# Working through a minibinder against HslO

The surface this binder covers on chaperonin HslO from Bdellovibrionota is a patch of strands, loops and a little helix, where hydrophobic side chains lie among charged ones. All structures and binding effects here are computed predictions, with no bench measurements behind them.

Target: MIKESRLFNFINKEKTFAISFLEGQKVIHDLALIHSVNNQGFGFFRDCTLSILPLINFLKPQENMGIFIDSDSPYFRYKLEMNQSGFFRTLIFPVELPTIPEKITGKLRTVKQFPYSKTPYSSIINVENRSIKEIMNDFFDKSYQMKSKIIISDDSDQVMLVTKLPEVNVDKEEIVESLSLKDYIKQNETSFHNIFKQALNEESEIQKAFEGLDFDFLKSTEIKFKCNCSRDRMVTGVAGVVRSSGFADVFHNDASIETKCDYCKTAYLITKEEVSSILSLH

Starting binder, 69 residues: MILSPFEFIILARRGKPLDKKEVKEALKYFKEKNPEAYSLYDEDFLERLFSVLSKKGIKKAFKKFGISN

A model of the two together, with the target as the first chain:
Amino acid sequence: MIKESRLFNFINKEKTFAISFLEGQKVIHDLALIHSVNNQGFGFFRDCTLSILPLINFLKPQENMGIFIDSDSPYFRYKLEMNQSGFFRTLIFPVELPTIPEKITGKLRTVKQFPYSKTPYSSIINVENRSIKEIMNDFFDKSYQMKSKIIISDDSDQVMLVTKLPEVNVDKEEIVESLSLKDYIKQNETSFHNIFKQALNEESEIQKAFEGLDFDFLKSTEIKFKCNCSRDRMVTGVAGVVRSSGFADVFHNDASIETKCDYCKTAYLITKEEVSSILSLH
Amino acid sequence: MILSPFEFIILARRGKPLDKKEVKEALKYFKEKNPEAYSLYDEDFLERLFSVLSKKGIKKAFKKFGISN
């Protein structure tokens, strides 16, 4: 039985670096069951998901966030929606990718929403010839003013986000410079690789591994794929298509149609009667 | 003002951390002065975080929650 995925948050004892570590075997396994992405495309789908999910630690309580990559070259659309509680849904289109997207040119769109805000905050960043990791590293720098680096495991469905914390100015005592993010990662790259190679999935073992690197454990969050689609939302979507194309184009000669949520592939049988009811409400 | 877990963490400062008694007193004060903000966080997380922040870090965090000294 595959353990539930968890996102861990650590700070080193010197308080100069933080690590967000995702043990993601379960969520990547679930994506493979939900989406029929071709073999060469699934590795990319995985890397996108692993690169973005650590951002959950940056969300405020009750905050929802959407991350959307609209690639023009090569053509694809990646969508991920998540909240601070650790629930997310994701998709990639098309599911048959003709080439592996090593570099992306297009747009990164982000949307943030709080429950008590009427207007979501959104932003668009142009992307030119960047890998998914580079896109996310740039995003942390620009949007959160944080020097961070994504490191994805080659040996497991695991990822760590290493962040350099702001130096604190202690009152008239010697100011000890911390290493640059680059030098810190280089100093620890063998240790980080060894953690990934172990592919630890037990919470206590993961905590002990980072304690061995002089990190204190602060928080862990269960990460789950959870779609918020509903029959009502699917009926509303079909009604929109009927409004523009007519019942005959959508239903043909049938009293109902099957439609699927793009995120979770849950099938809904939608009737003409349901759609007519929505359209008649004005 | 509401802080993400990471925004809380970046308030970490070098200096003498609080002992167990000081952590409990600080958490009681937080809960008393801004119970709405306090309720948004897991208590185990707050306890661990306050155990690694300094007094200066906690004062800065309280200022962001509108809690004066």

Substitutions are always in the binder, and target residues are labelled as such. Each mutant is built from and compared with the parent, the best design so far.

## p.Phe6Asp, p.Ala12Glu, p.Leu40Asn, p.Leu49Arg

Phe6 sits against target Ala18, Phe58, Met146 and Thr163. Ala12 meets target Lys15, Leu40 meets target Pro61, and Leu49 grazes target Leu218.

Predicted affinity stands far below the parent's, and no reliable complex emerges. Putting a charge among Phe6's largely nonpolar neighbours is a plausible cause, though all four changes add polarity.

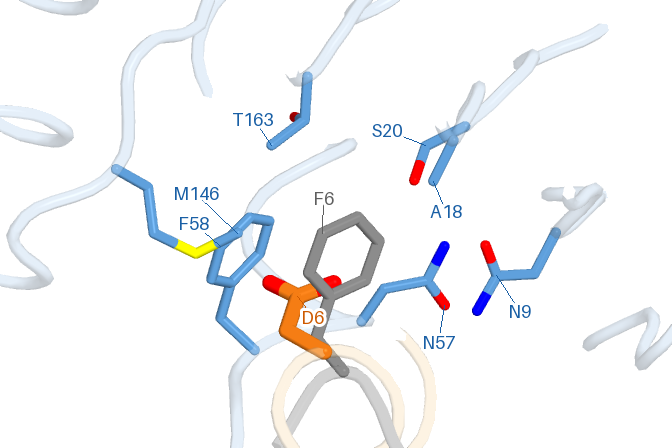
p.Phe6Asp overlaid on the parent's pose, with the old side chain gray, the new one orange, and target residues including Phe58 and Met146 blue. Throughout, dashed lines are the polar contacts of just the one model drawn; the discussion ignores those that don't recur across predictions.

## p.Ile9Leu, p.Leu40Phe, p.Tyr41Lys, p.Phe45Met

Ile9 contacts target Ile11 and Leu218, Leu40 and Tyr41 share target Pro61, and Phe45 covers target Leu218 and Lys219.

Predicted affinity is severely compromised, with no trustworthy docking. Three substitutions stay hydrophobic, so shape may matter, or the lysine may suit the proline poorly.

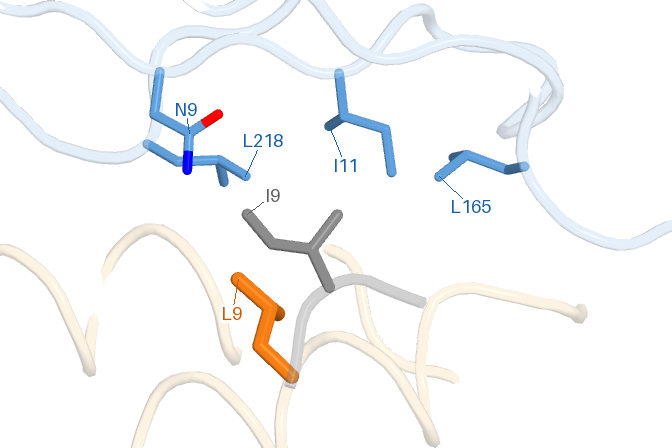
p.Ile9Leu overlaid on the parent's pose, near target Ile11 and Leu218.

## p.Arg13Val, p.Leu40Thr, p.Arg48Val, p.Lys56Arg

Arg13 rests on target Val168, Leu40 on target Pro61, and Arg48 on target Phe217 and Leu218. Lys56 has no regular partner.

Judged against the parent, the modelled hold is much looser, and the binder's placement is uncertain. Short, branched replacements may fail to reach across these contacts.

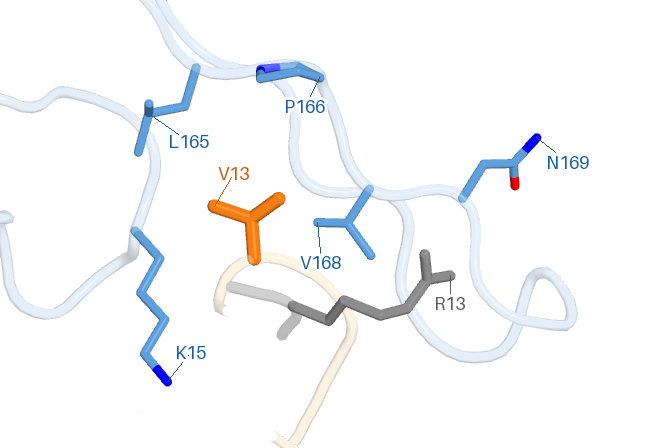
p.Arg13Val near target Pro166 and Val168.

## p.Ile10Phe, p.Arg13Tyr, p.Arg14Val

Ile10, Arg13 and Arg14 touch target Pro166, Val168 and Val176, respectively.

This form is predicted to grip far less tightly. Phe10 reaches target Met146, Leu165 and Pro166, Tyr13 keeps target Val168, and Val14 shifts to target Glu174. Glu7 loses its salt bridge to target Lys60, so the added rings may displace the first helix.

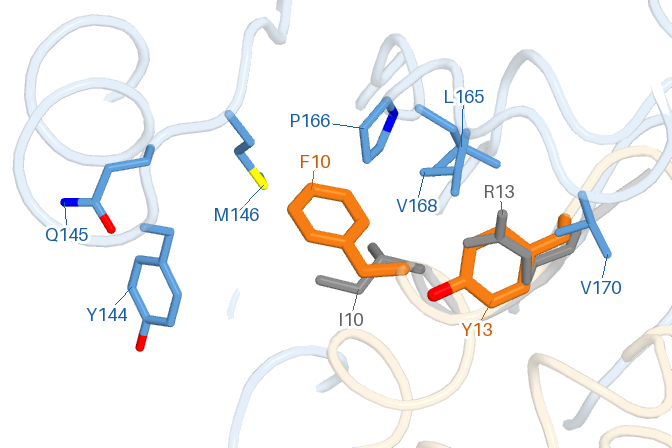
p.Ile10Phe and p.Arg13Tyr beside target Met146, Pro166 and Val168.

## p.Ile10Ala, p.Arg13Ser, p.Leu40Met

Ile10 leans on target Pro166, Arg13 on target Val168, and Leu40 on target Pro61.

By the model's reckoning, this is a stronger binder, and it becomes the parent. Ser13 and Met40 keep those partners, Ala10 only brushes the target, and Arg14 leaves target Val176. The contacts don't explain the gain, though relieved crowding is possible.

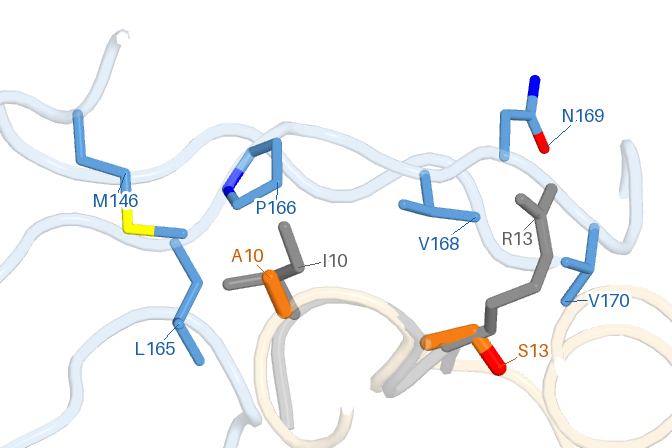
p.Arg13Ser and p.Ile10Ala facing target Leu165, Pro166 and Val168.

## p.Glu7Gln, p.Ala10Leu

Glu7 pairs with target Lys60, while Ala10 skims target Met146, Leu165 and Pro166.

Predicted affinity is about level with the parent's, so neither substitution is kept. The salt bridge disappears, as does Ile2's backbone hydrogen bond to target Lys60. Leu10 settles on target Met146, and new hydrogen bonds reach target Asp171, perhaps offsetting the losses.

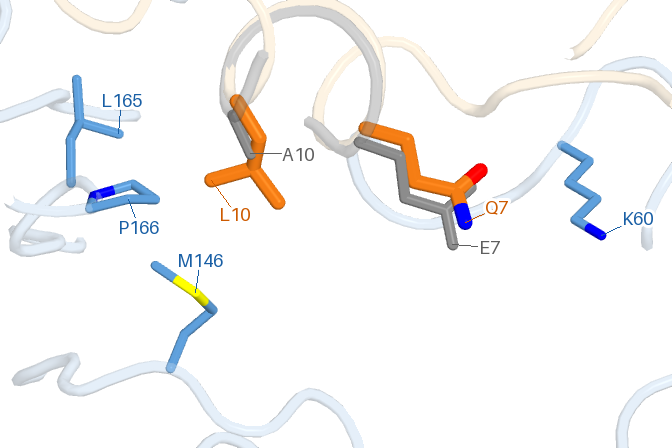
p.Ala10Leu and p.Glu7Gln with target Met146 and Lys60.

## p.Pro17Tyr, p.Asp19Thr

Neither of these loop residues touches the target consistently.

Predicted affinity improves, and both substitutions carry forward. Tyr17 lies against target Lys15, Arg14 regains target Val176, and Thr19 still has no steady contact. An aromatic ring along lysine's hydrocarbon stem is a likely benefit, but the two substitutions are never tested apart.

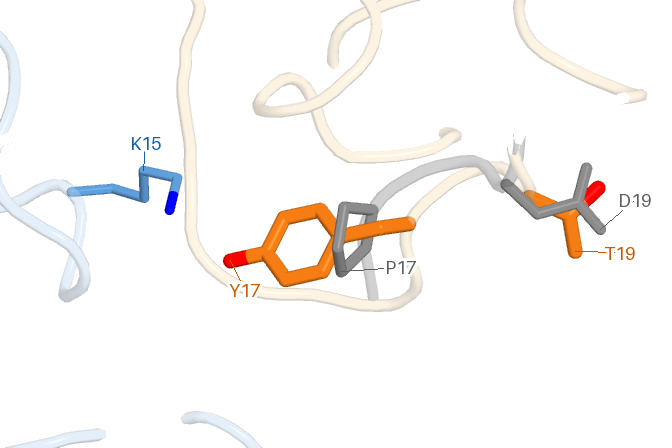
p.Pro17Tyr and p.Asp19Thr with target Lys15.

## p.Pro5Ile, p.Met40Leu

Pro5, in the first helix, contacts target Gln84 and Lys219. Met40 rests on target Pro61.

The modelled hold is neither appreciably firmer nor looser, so the parent stays. Ile5 keeps target Lys219 and adds a backbone hydrogen bond with target Asn57, plausibly through the amide hydrogen proline lacks. Losing target Gln84 may cancel that. Leu40 takes over methionine's contact.

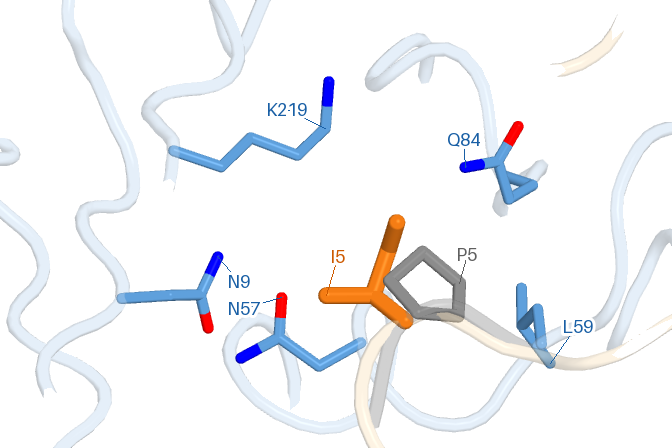
p.Pro5Ile among target Asn57, Gln84 and Lys219.

## p.Phe6Tyr, p.Arg14Lys, p.Arg48Lys, p.Ser68Glu

Phe6 nestles among target Phe58, Met146, Thr163 and Leu165. Arg14 and Arg48 hydrogen-bond to the target backbone at Val176 and Leu218, respectively. Ser68 has no steady partner.

This form is predicted to grip less tightly. Tyr6 keeps the packing but loses the backbone bond with target Asn57, both new lysines make only glancing contact, and Glu68 stays free. Salt bridges from Glu7 to target Lys60 and from Lys56 to target Asp171 also go. These scattered polar losses probably add up.

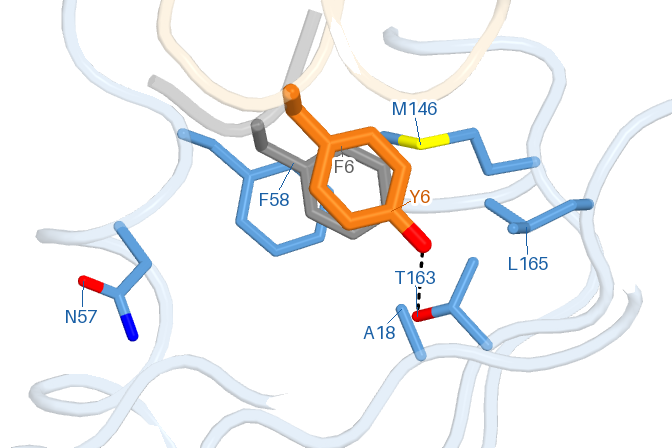
p.Phe6Tyr among target Asn57, Phe58, Met146 and Leu165.

## p.Ser13Gln, p.Arg14Lys, p.Gly15Ser

Ser13 touches target Val168, Arg14 touches target Glu14 and Val176, and Gly15 makes no lasting contact.

The model rates this a much weaker binder. Yet Gln13 reaches target Val168 and Asn169, Lys14 trades target Val176 for a salt bridge with target Glu14, and Tyr17 hydrogen-bonds to target Lys15. The contacts don't account for so large a drop. Ser15 has no partner, but it might disfavor a loop shape that glycine allows.

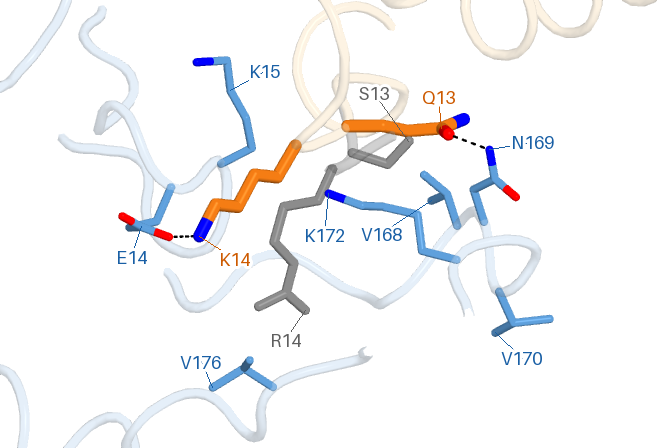
p.Arg14Lys and p.Ser13Gln near target Glu14, Val168 and Asn169.

## p.Pro5Ile, p.Ser13Gln, p.Arg14Lys, p.Met40Leu

Pro5 meets target Gln84 and Lys219, Ser13 meets target Val168, Arg14 meets target Glu14 and Val176, and Met40 meets target Pro61.

Predicted affinity rises above the parent's, and all four are kept. Ile5 bonds to the backbone of target Asn57 and Lys14 pairs with target Glu14. Gln13 and Leu40 retain their partners, while Lys56 loses its salt bridge to target Asp171. The reversal from the previous mutant casts suspicion on p.Gly15Ser, although positions 5 and 40 differ too.

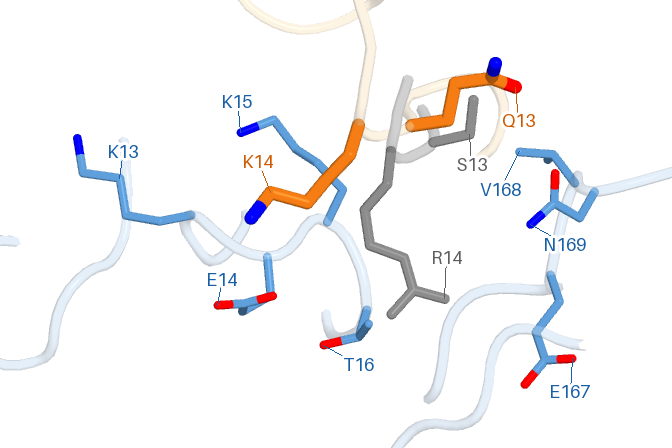
p.Arg14Lys and p.Ser13Gln beside target Glu14, Lys15 and Val168.

## p.Gln13Glu, p.Phe45Tyr, p.Arg48Val

Gln13 contacts target Val168. Phe45 and Arg48, on the fourth helix, together cover target Phe217, Leu218 and Lys219.

Predicted affinity is badly compromised, leaving no dependable pose. Valine cannot reproduce arginine's side-chain hydrogen bond, and both mutants carrying it fare poorly, but the new charge or hydroxyl could also contribute.

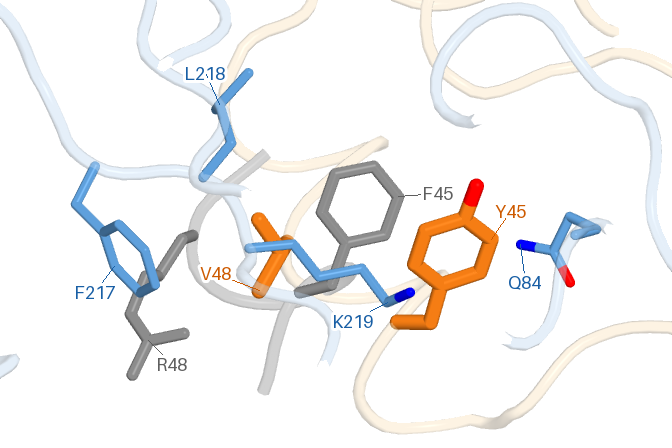
p.Phe45Tyr and p.Arg48Val by target Phe217, Leu218 and Lys219.

## p.Phe6Gly, p.Lys14Thr

Phe6 fills the hollow lined by target Phe58, Met146, Thr163 and Leu165, and Lys14 pairs with target Glu14.

The computed hold is far looser than the parent's. Gly6 retains only the backbone bond to target Asn57, and Thr14 cannot form the salt bridge. Lys56 regains target Asp171 and Ala12 touches target Lys15, but emptying a hydrophobic hollow probably costs much more.

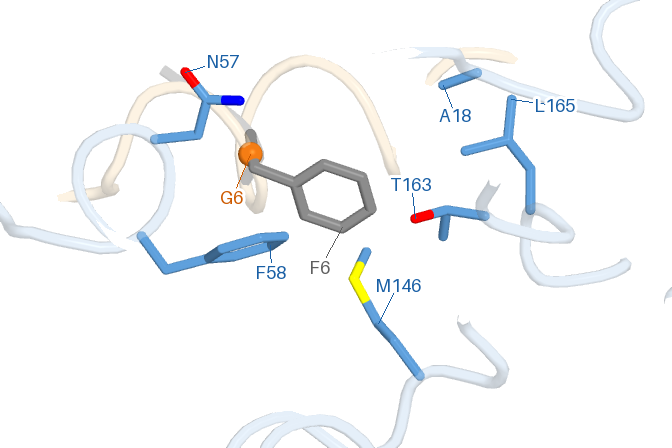
p.Phe6Gly amid target Phe58, Met146, Thr163 and Leu165.

## p.Glu7Asn, p.Ile9Val, p.Ala10Arg

Glu7 pairs with target Lys60, Ile9 contacts target Asn9 and Leu218, and Ala10 brushes target Leu165 and Pro166.

This form is expected to grip far less tightly, and it finds no convincing placement. Removing a charge pair, trimming a hydrophobic contact and pointing arginine at nonpolar residues could each hurt.

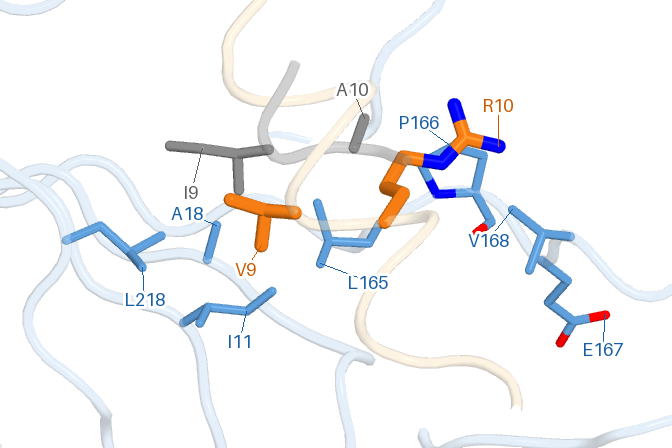
p.Ile9Val and p.Ala10Arg overlaid on the parent's pose, near target Leu165, Pro166 and Leu218.

## p.Ile5Leu, p.Phe6Ala, p.Tyr41Asp, p.Arg48Leu

Ile5 touches target Lys219, Phe6 occupies its hollow, Tyr41 rests on target Pro61, and Arg48 bonds to the backbone of target Leu218.

By the model's reckoning, this is a far weaker binder, with no settled pose. Stripping two aromatic contacts and a hydrogen bond probably removes too much at once.

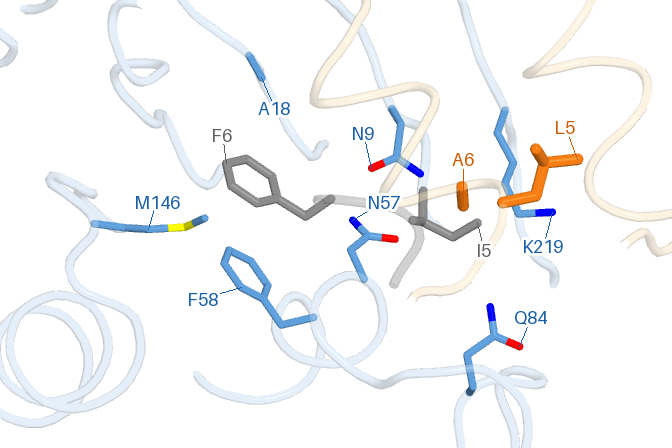
p.Phe6Ala and p.Ile5Leu overlaid on the parent's pose, near target Phe58, Met146 and Lys219.

## What the predictions favor

The best design carries p.Pro5Ile, p.Ile10Ala, p.Arg13Gln, p.Arg14Lys, p.Pro17Tyr and p.Asp19Thr, with Leu40 restored. It is predicted to bind far better than the starting design, through a confidently modelled interface.

Final binder: MILSIFEFIALAQKGKYLTKKEVKEALKYFKEKNPEAYSLYDEDFLERLFSVLSKKGIKKAFKKFGISN

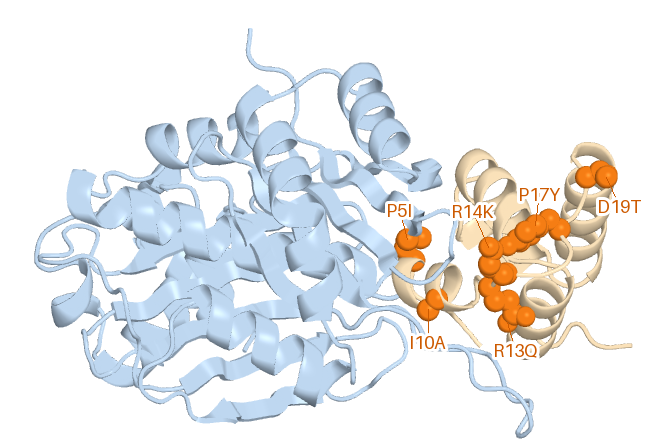
The final complex, with the target pale blue, the binder pale orange, and side chains that differ from the start as orange spheres.

The predictions favor a hydrophobic centre: Phe6 in the hollow at target Phe58 and Met146, Ile9 and Phe45 on target Leu218, and Leu40 (or methionine) with Tyr41 on target Pro61. Alanine suffices at position 10, and leucine appears tolerated.

Around the rim, they favor Glu7 opposite target Lys60, Lys14 opposite target Glu14, and an aromatic Tyr17 along target Lys15. Ile5 offers a backbone amide to target Asn57, Arg48 reaches the backbone of target Leu218, and a neutral polar residue at 13 suits target Val168.

They argue against shrinking or charging Phe6, replacing Arg48, putting phenylalanine or arginine at 10, and disturbing Gly15. Every mutant combines substitutions, so each of these preferences remains an inference.